# Side-chain edits to a minibinder for a GlcG/HbpS family protein

The target, a GlcG/HbpS family heme-binding protein from Sphingomonadaceae: MTNFKRAAVALGLTMSLLCINAGCAQQADAKIGTAGNEPLTYGAPISLDEATRLVERGIALAKALGRPMAFAIVEPSGDLVAFVRMDGVVYASTQVAIQKARSAARFRLDTAEFETRVMAGRTVLLASEEVLPIGGGVPILADGCVIGAIGVSGGTSAEDASMARTIIGE

The starting binder, a 68-residue miniprotein: DDELARELRRDMRRAVRAFRDDEALRKLGNVRLARQYLRRAAAQGRLDEALRRAERIYREVNREAARQ

Structure prediction before any mutation:
């Protein structure tokens, strides 16, 4: 009896350890029960190939709208993987796109959500220098884990946020 | 505090005029101005009081800019 109980506990602990590696998928279930503010987990960083595909999709969509834009793809650290500035975009959009992507990756949250929270009275977000509360930065997910983020600049903050979501939501 | 807050509002309105053609850059400039104001208020031991004021001014100026 005692040795059998010890063996069952050891097998149960082994199964639990094997499940730890699936933490991002388990957090997706937690998001179902919560209204939009669940913490996410980081995954392996986005590859260059995937980052390039997203930038190319962004260029095609922006051309279809007739609106020059800048696109930045960062890994979870906020470090740049890919960047494109379309001809004719305001040069300041370079810095803005990169900062939006960095903020979204490092906080695992859309920068439009930060903007909404500031406008609803969340004053600490103005004081946090790492937060950019301007729409257009969106985390990139794989299997429920944040693998990076995209930043878009060139239109209004609402237009930039919509473009970013369209690029990655497909 | 009142003088710093009036300065902040003035500077934010000036930035809105300077960047009228780019909403995101206008908002970035105003966030940076708000943060500068908060750093000055913190150096005076008045950060708690200043947080709400900076956010009110930021929202006020950005709503004005959206209306043109």
């Amino acid at each position: 009896m005692t040795n059998f109980k010890r063996a069952a506990v050891a097998l149960g602990l082994t199964m639990s350890l094997l499940c730890i590696n699936a933490g991002c998928a388990q957090q997706a279930d937690a998001k179902i029960g919560t209204a939009g503010n669940e913490p996410l987990t980081y995954g392996a960083p986005i590859s260059l190939d995937e980052a390039t595909r997203l930038v190319e999709r962004g260029i095609a969509l922006a051309k279809a709208l007739g609106r020059p834009m800048a696109f930045a793809i960062v890994e979870p650290s906020g470090d740049l993987v890919a960047f494109v500035r379309m001809d004719g975009v305001v040069y300041a959009s370079t810095q803005v796109a990169i900062q939006k992507a960095r903020s979204a990756a490092r906080f695992r949250l859309d920068t439009a959500e930060f903007e909404t929270r500031v406008m609803a009275g969340r004053t600490v977000l103005l004081a946090s220098e790492e937060v950019l509360p301007i729409g257009g930065g969106v985390p990139i997910l794989a299997d429920g884990c944040v693998i990076g983020a995209i930043g878009v600049s060139g239109g209004t903050s609402a237009e930039d946020a919509s473009m970013a979501r369209t690029i990655i939501g497909e | 505090d009142d003088e710093l807050a009036r300065e902040l509002r003035r500077d934010m309105r000036r930035a809105v005029r300077a960047f009228r053609d780019d909403e995101a850059l206008r908002k970035l400039g105003n966030v940076r101005l708000a943060r500068q104001y908060l750093r000055r208020a913190a150096a005076q031991g008045r950060l708690d009081e200043a947080l709400r004021r900076a956010e009110r001014i930021y929202r006020e100026v950005n709503r004005e800019a959206a209306r043109q």

The site combines a largely nonpolar stretch of the target, from V118 to I134, with polar residues such as E115, T156 and S157. The binder meets it with helices 2 and 3. All target residues named here are numbered 90 or above; lower numbers belong to the binder.

The structures are computed, and the effects on binding, however reasonable, are predictions rather than measurements. Each variant is made from and compared with the incumbent, the best design so far.

## 1. L25A and Y58F

Together, L25A and Y58F leave predicted binding about the same. In helix 2, alanine gives up most of the leucine's contact with target A92. In helix 3, F58 lies against V118, M119 and L126 as tyrosine does, suggesting that the hydroxyl matters little. Neither edit is kept.

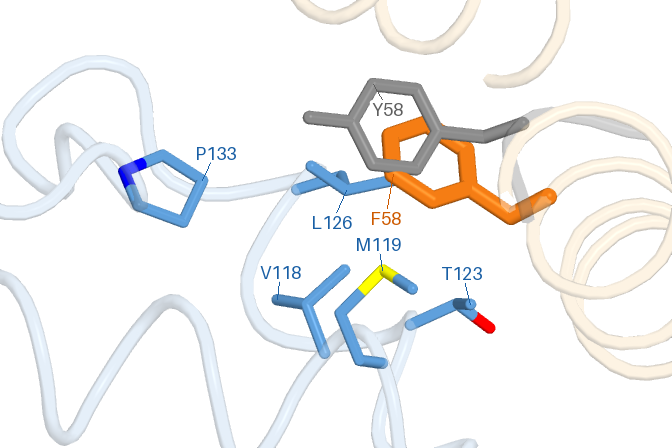
Y58F near target V118, M119 and L126, with the old side chain gray, the new one orange and target residues blue. Each close-up shows one of several predicted models, with close polar atoms joined by dashes; a bond that most other predictions lack is treated as absent in the text.

## 2. R35T

R35T is predicted to bind more weakly and is discarded. From helix 2, R35 hydrogen-bonds to the target backbone at L125, L126, S128 and V131. Threonine is probably too short to replace it, although the variant yields no reliable bound structure to inspect.

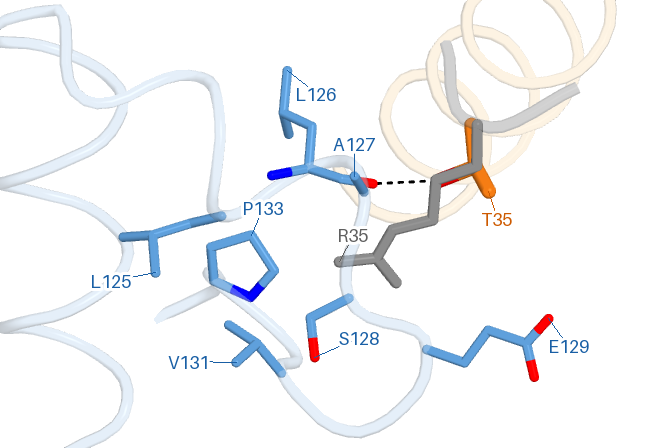
R35T beside target L125, L126, S128 and V131.

## 3. R52S

The calculation is indifferent to R52S. Either side chain at this helix 3 position only grazes target T123, so there is little to lose. The incumbent stands.

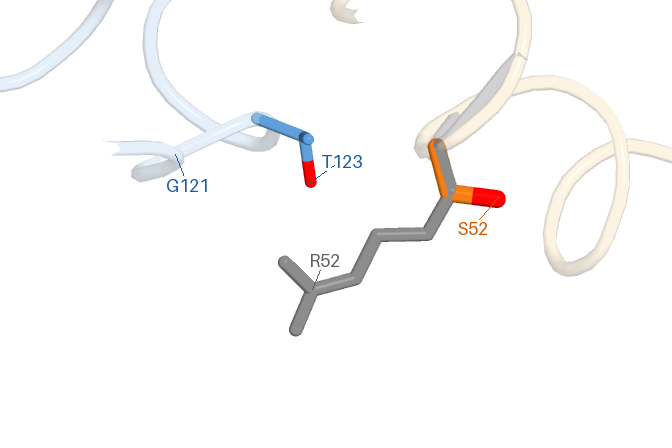
R52S near target G121 and T123.

## 4. A24E

A24E is strongly favored by the calculation and becomes the incumbent. The alanine in helix 2 scarcely reaches the target. Glutamate forms a salt bridge with K100, hydrogen-bonds to S153 and rests against I134. Satisfying these polar partners appears to outweigh the nearby negative charge of target D160.

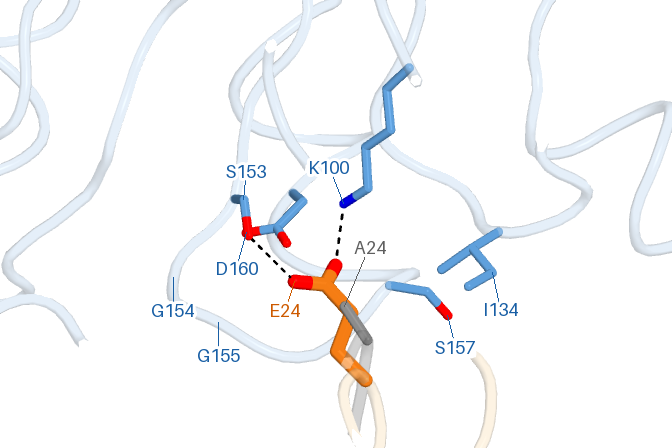
A24E among target K100, I134, S153 and D160.

## 5. E23F, E24A, L51M and Y58I

Combining E23F, E24A, L51M and Y58I is predicted to make binding much weaker. No dependable binding mode emerges. The edits remove the groups through which E23 bonds to target S157 and E24 to K100 and S153, while reshaping nonpolar contacts on helix 3. The blame cannot be apportioned, and all are dropped.

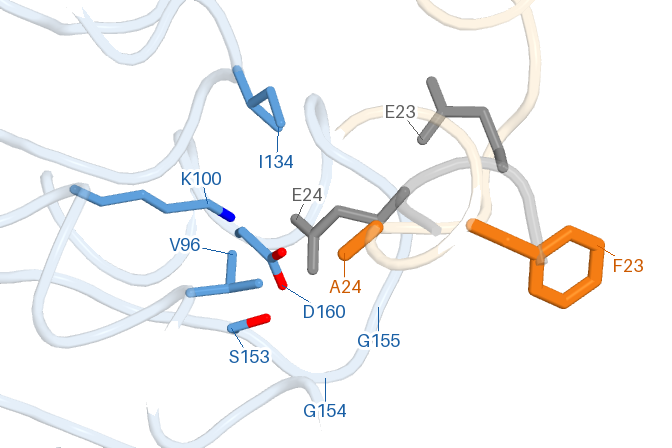
E24A and E23F, with target K100, I134, S153 and D160.

## 6. A18R and E55A

With A18R and E55A, the binder is predicted to bind more tightly, and both are carried forward. Position 18, in helix 1, has no lasting target contact either way. A55 loses the glutamate's hydrogen bonds to G121 and T123 but still touches T123, while binder R63 gains contact with M119. Helix 3 may settle better, though neither edit is tested alone.

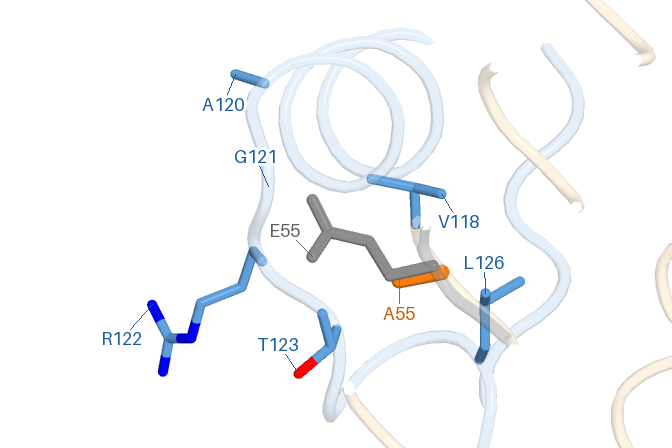
E55A beside target G121 and T123.

## 7. E24S and A55I

Predicted binding hardly moves with E24S and A55I, so the incumbent remains. Serine trades the salt bridge for hydrogen bonds to target K100 and D160, and isoleucine extends to V118, G121 and L126. A neutral polar residue may suffice at position 24, or the added packing may offset a loss.

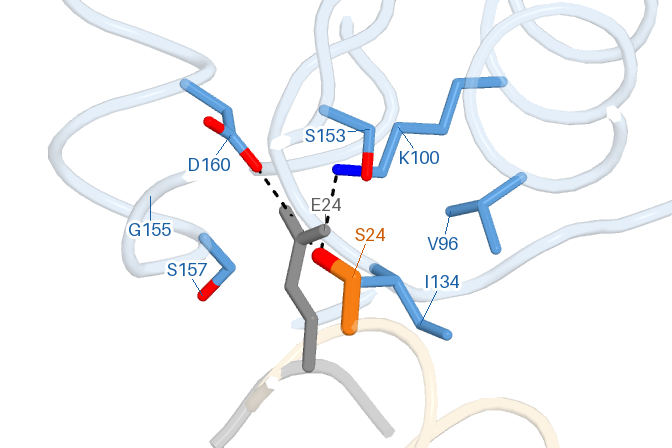
E24S near target K100, S153 and D160.

## 8. L51F and R59K

L51F with R59K is disfavored by the calculation and set aside. F51 gains contact with target V124 and A127, and K59 stays against M119. Hydrogen bonds from binder R35 and R63 to the target backbone disappear, but the contacts do not identify a responsible edit.

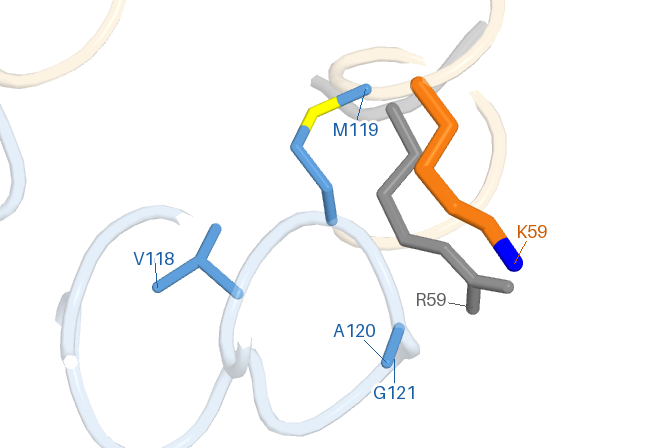
R59K beside target V118 and M119.

## 9. V31T

V31T is predicted to bind more weakly, so valine stays. Both residues sit in helix 2 against target P133. Threonine has a similar shape but replaces a methyl with a hydroxyl, which probably pays a desolvation cost against the nonpolar proline ring.

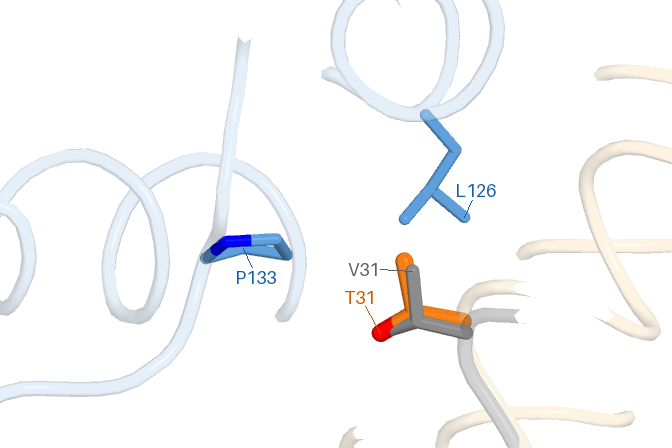
V31T with target L126 and P133.

## 10. R18A, D22N, E24A and R52Q

The calculation disfavors the set R18A, D22N, E24A and R52Q, and none is retained. Positions 18, 22 and 52 have little or no target contact. A24 forfeits the bonds to K100 and S153, the likeliest cause given variant 4, although binder R63 also leaves M119.

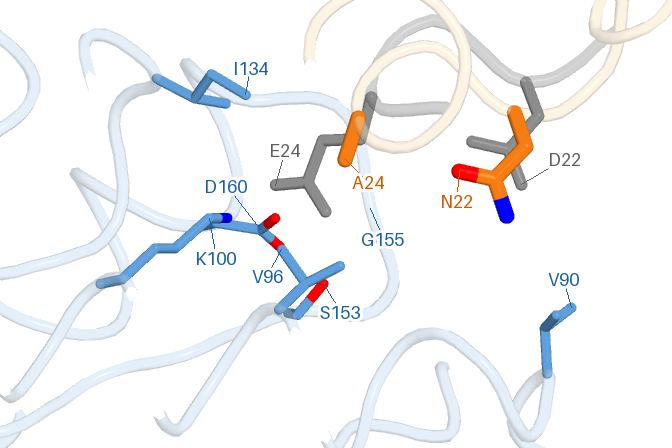
E24A and D22N, with target V90, K100 and S153.

## 11. R35Q, L38S, R39Y and Y58V

A variant carrying R35Q, L38S, R39Y and Y58V is predicted to bind far more weakly and is rejected. It has no trustworthy modelled complex. The edits remove the arginine that grips the target backbone, the R39 salt bridge to E129, and nonpolar bulk around L126. Any of these could contribute.

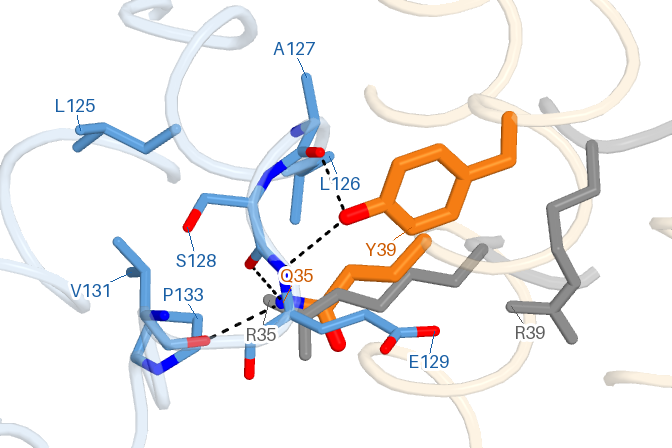
R35Q and R39Y near target L126, S128, E129 and V131.

## 12. L8F

L8F is favored by the calculation and joins the incumbent. Neither residue at this helix 1 position holds a contact with the target. Elsewhere, binder V31 and A34 gain contact with L126 while other contacts lapse. Altered packing within the binder is possible, but the interface offers no direct explanation.

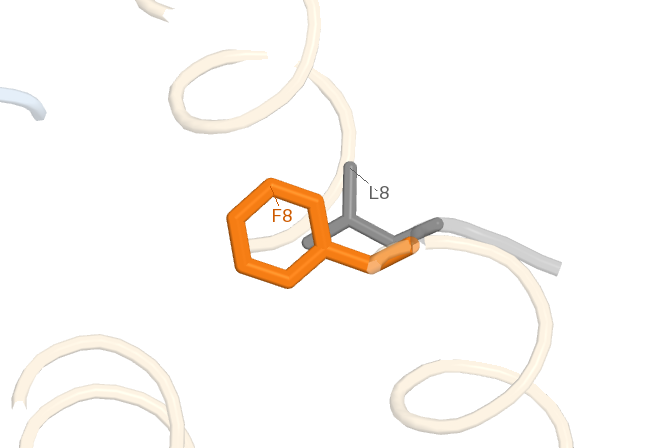
L8F, with no target residue close enough to draw.

## 13. Q36E

Q36E is predicted to bind more tightly and is adopted. Position 36, in helix 2, makes no steady target contact before or after. Binder R59 gains a hydrogen bond to the M119 backbone, but how the new charge helps is unclear.

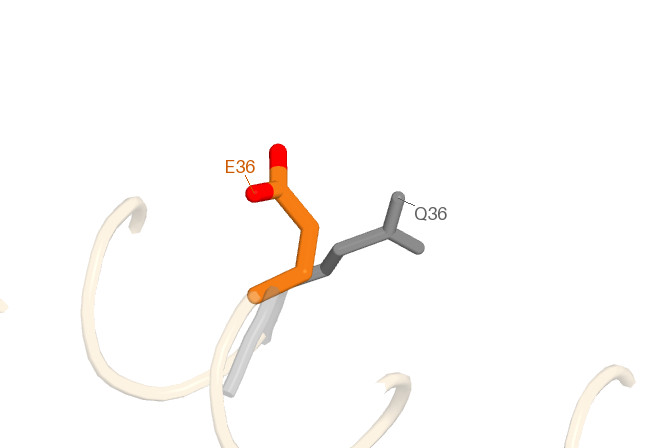
Q36E, with no target residue near enough to show.

## 14. R35Y

The calculation strongly disfavors R35Y. Tyrosine lies against target A127 and E129 but makes none of the arginine's hydrogen bonds to the backbone, and the binder shifts position. Read alongside R35T, this suggests that the site needs a long, flexible hydrogen-bond donor. Arginine stays.

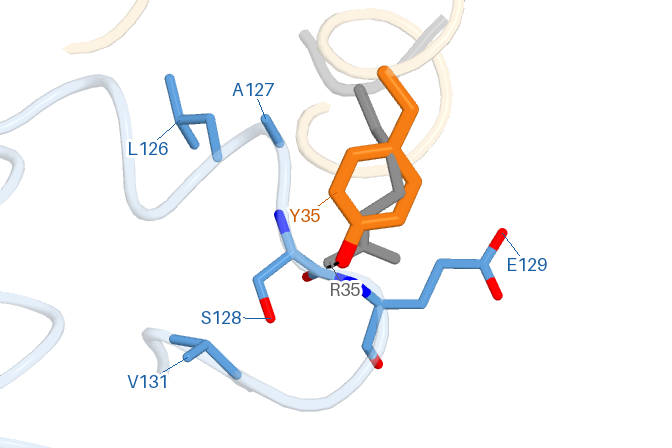
R35Y beside target L126, A127, S128 and E129.

## 15. E23K, A34V, L38Y and R63V

Predicted binding is much weaker with E23K, A34V, L38Y and R63V, which are all discarded. K23 loses the glutamate's hold on target T156 and S157. V34 still meets L126, Y38 adds hydrogen bonds to T123, and position 63 remains marginal. The loss at position 23 is a plausible cause, but so is crowding around L126.

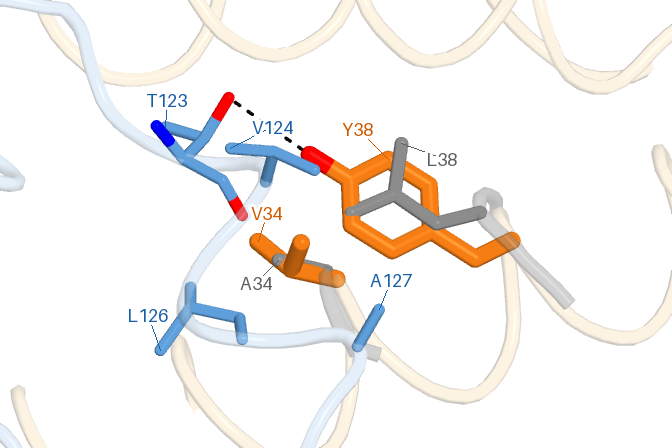
L38Y and A34V near target T123, L126 and A127.

## 16. D22N, L47F, Y58W and N62S

The combination of D22N, L47F, Y58W and N62S is predicted to bind more tightly and becomes the incumbent. In helix 3, F47 reaches target V124 and A127, where leucine has no lasting contact. W58 covers V118 and L126 but leaves M119, which S62 still touches. N22, in a loop, only brushes V90. The added nonpolar contact may explain the gain, though no edit is isolated.

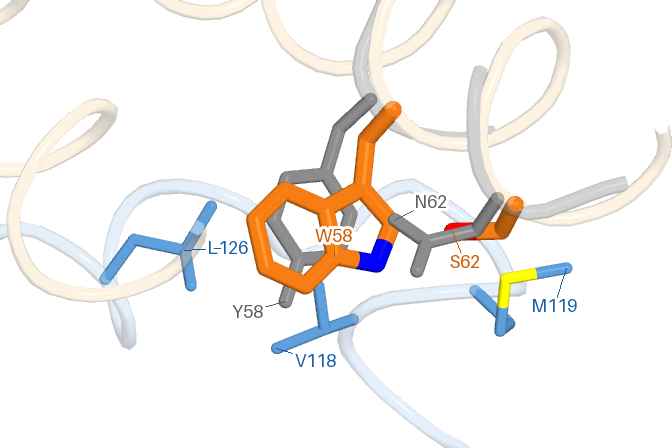
Y58W and N62S with target V118, M119 and L126.

## 17. L51P

L51P is predicted to bind much more weakly and is not kept. The backbone hydrogen bond to target T123 survives, but packing against V124 goes, and binder L38 and F47 lose A127. Proline lacks an amide hydrogen and probably distorts helix 3.

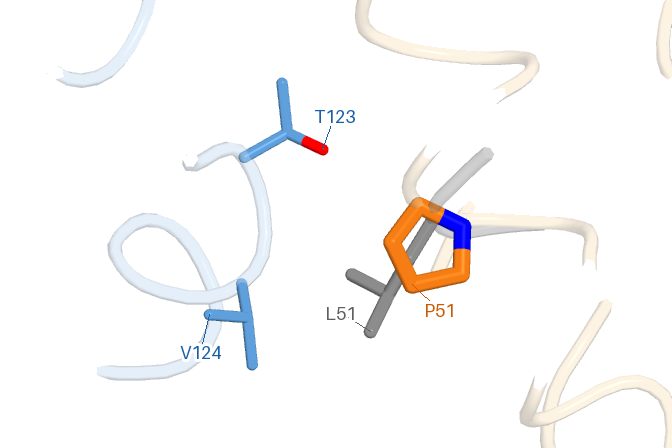
L51P beside target T123 and V124.

## The resulting design

The best design overall is variant 16: DDELAREFRRDMRRAVRRFRDNEELRKLGNVRLAREYLRRAAAQGRFDEALRRAARIWREVSREAARQ

It carries L8F, A18R, D22N, A24E, Q36E, L47F, E55A, Y58W and N62S. It is predicted to bind far more tightly than the starting binder, with a confidently modelled interface.

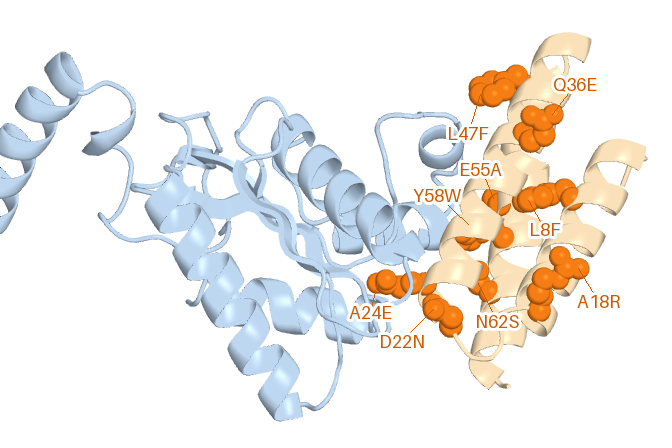
The final complex, with the target pale blue, the binder pale orange and side chains that differ from the start as orange spheres.

## What the target asks of a binder

The predictions favor polar anchors on helix 2. Position 35 calls for arginine, bonding to the target backbone around L126 and S128. Position 24 benefits from glutamate facing K100 and S153, although serine is tolerated alongside A55I. E23 and K27 bond to S157, and K27 pairs with E115, but neither is tested singly.

Elsewhere the calculation favors nonpolar coverage: valine at position 31 against P133, A34 and L38 against L126, F47 and L51 against V124, and an aromatic ring at position 58 over V118 and L126. Apart from V31 and L51, support for these comes from modelled contacts and combined edits. Positions 8 and 36 show that residues off the interface can also improve predicted binding.

The predictions argue against replacing R35, returning position 24 to alanine, placing a hydroxyl at position 31, or putting proline into helix 3 at position 51.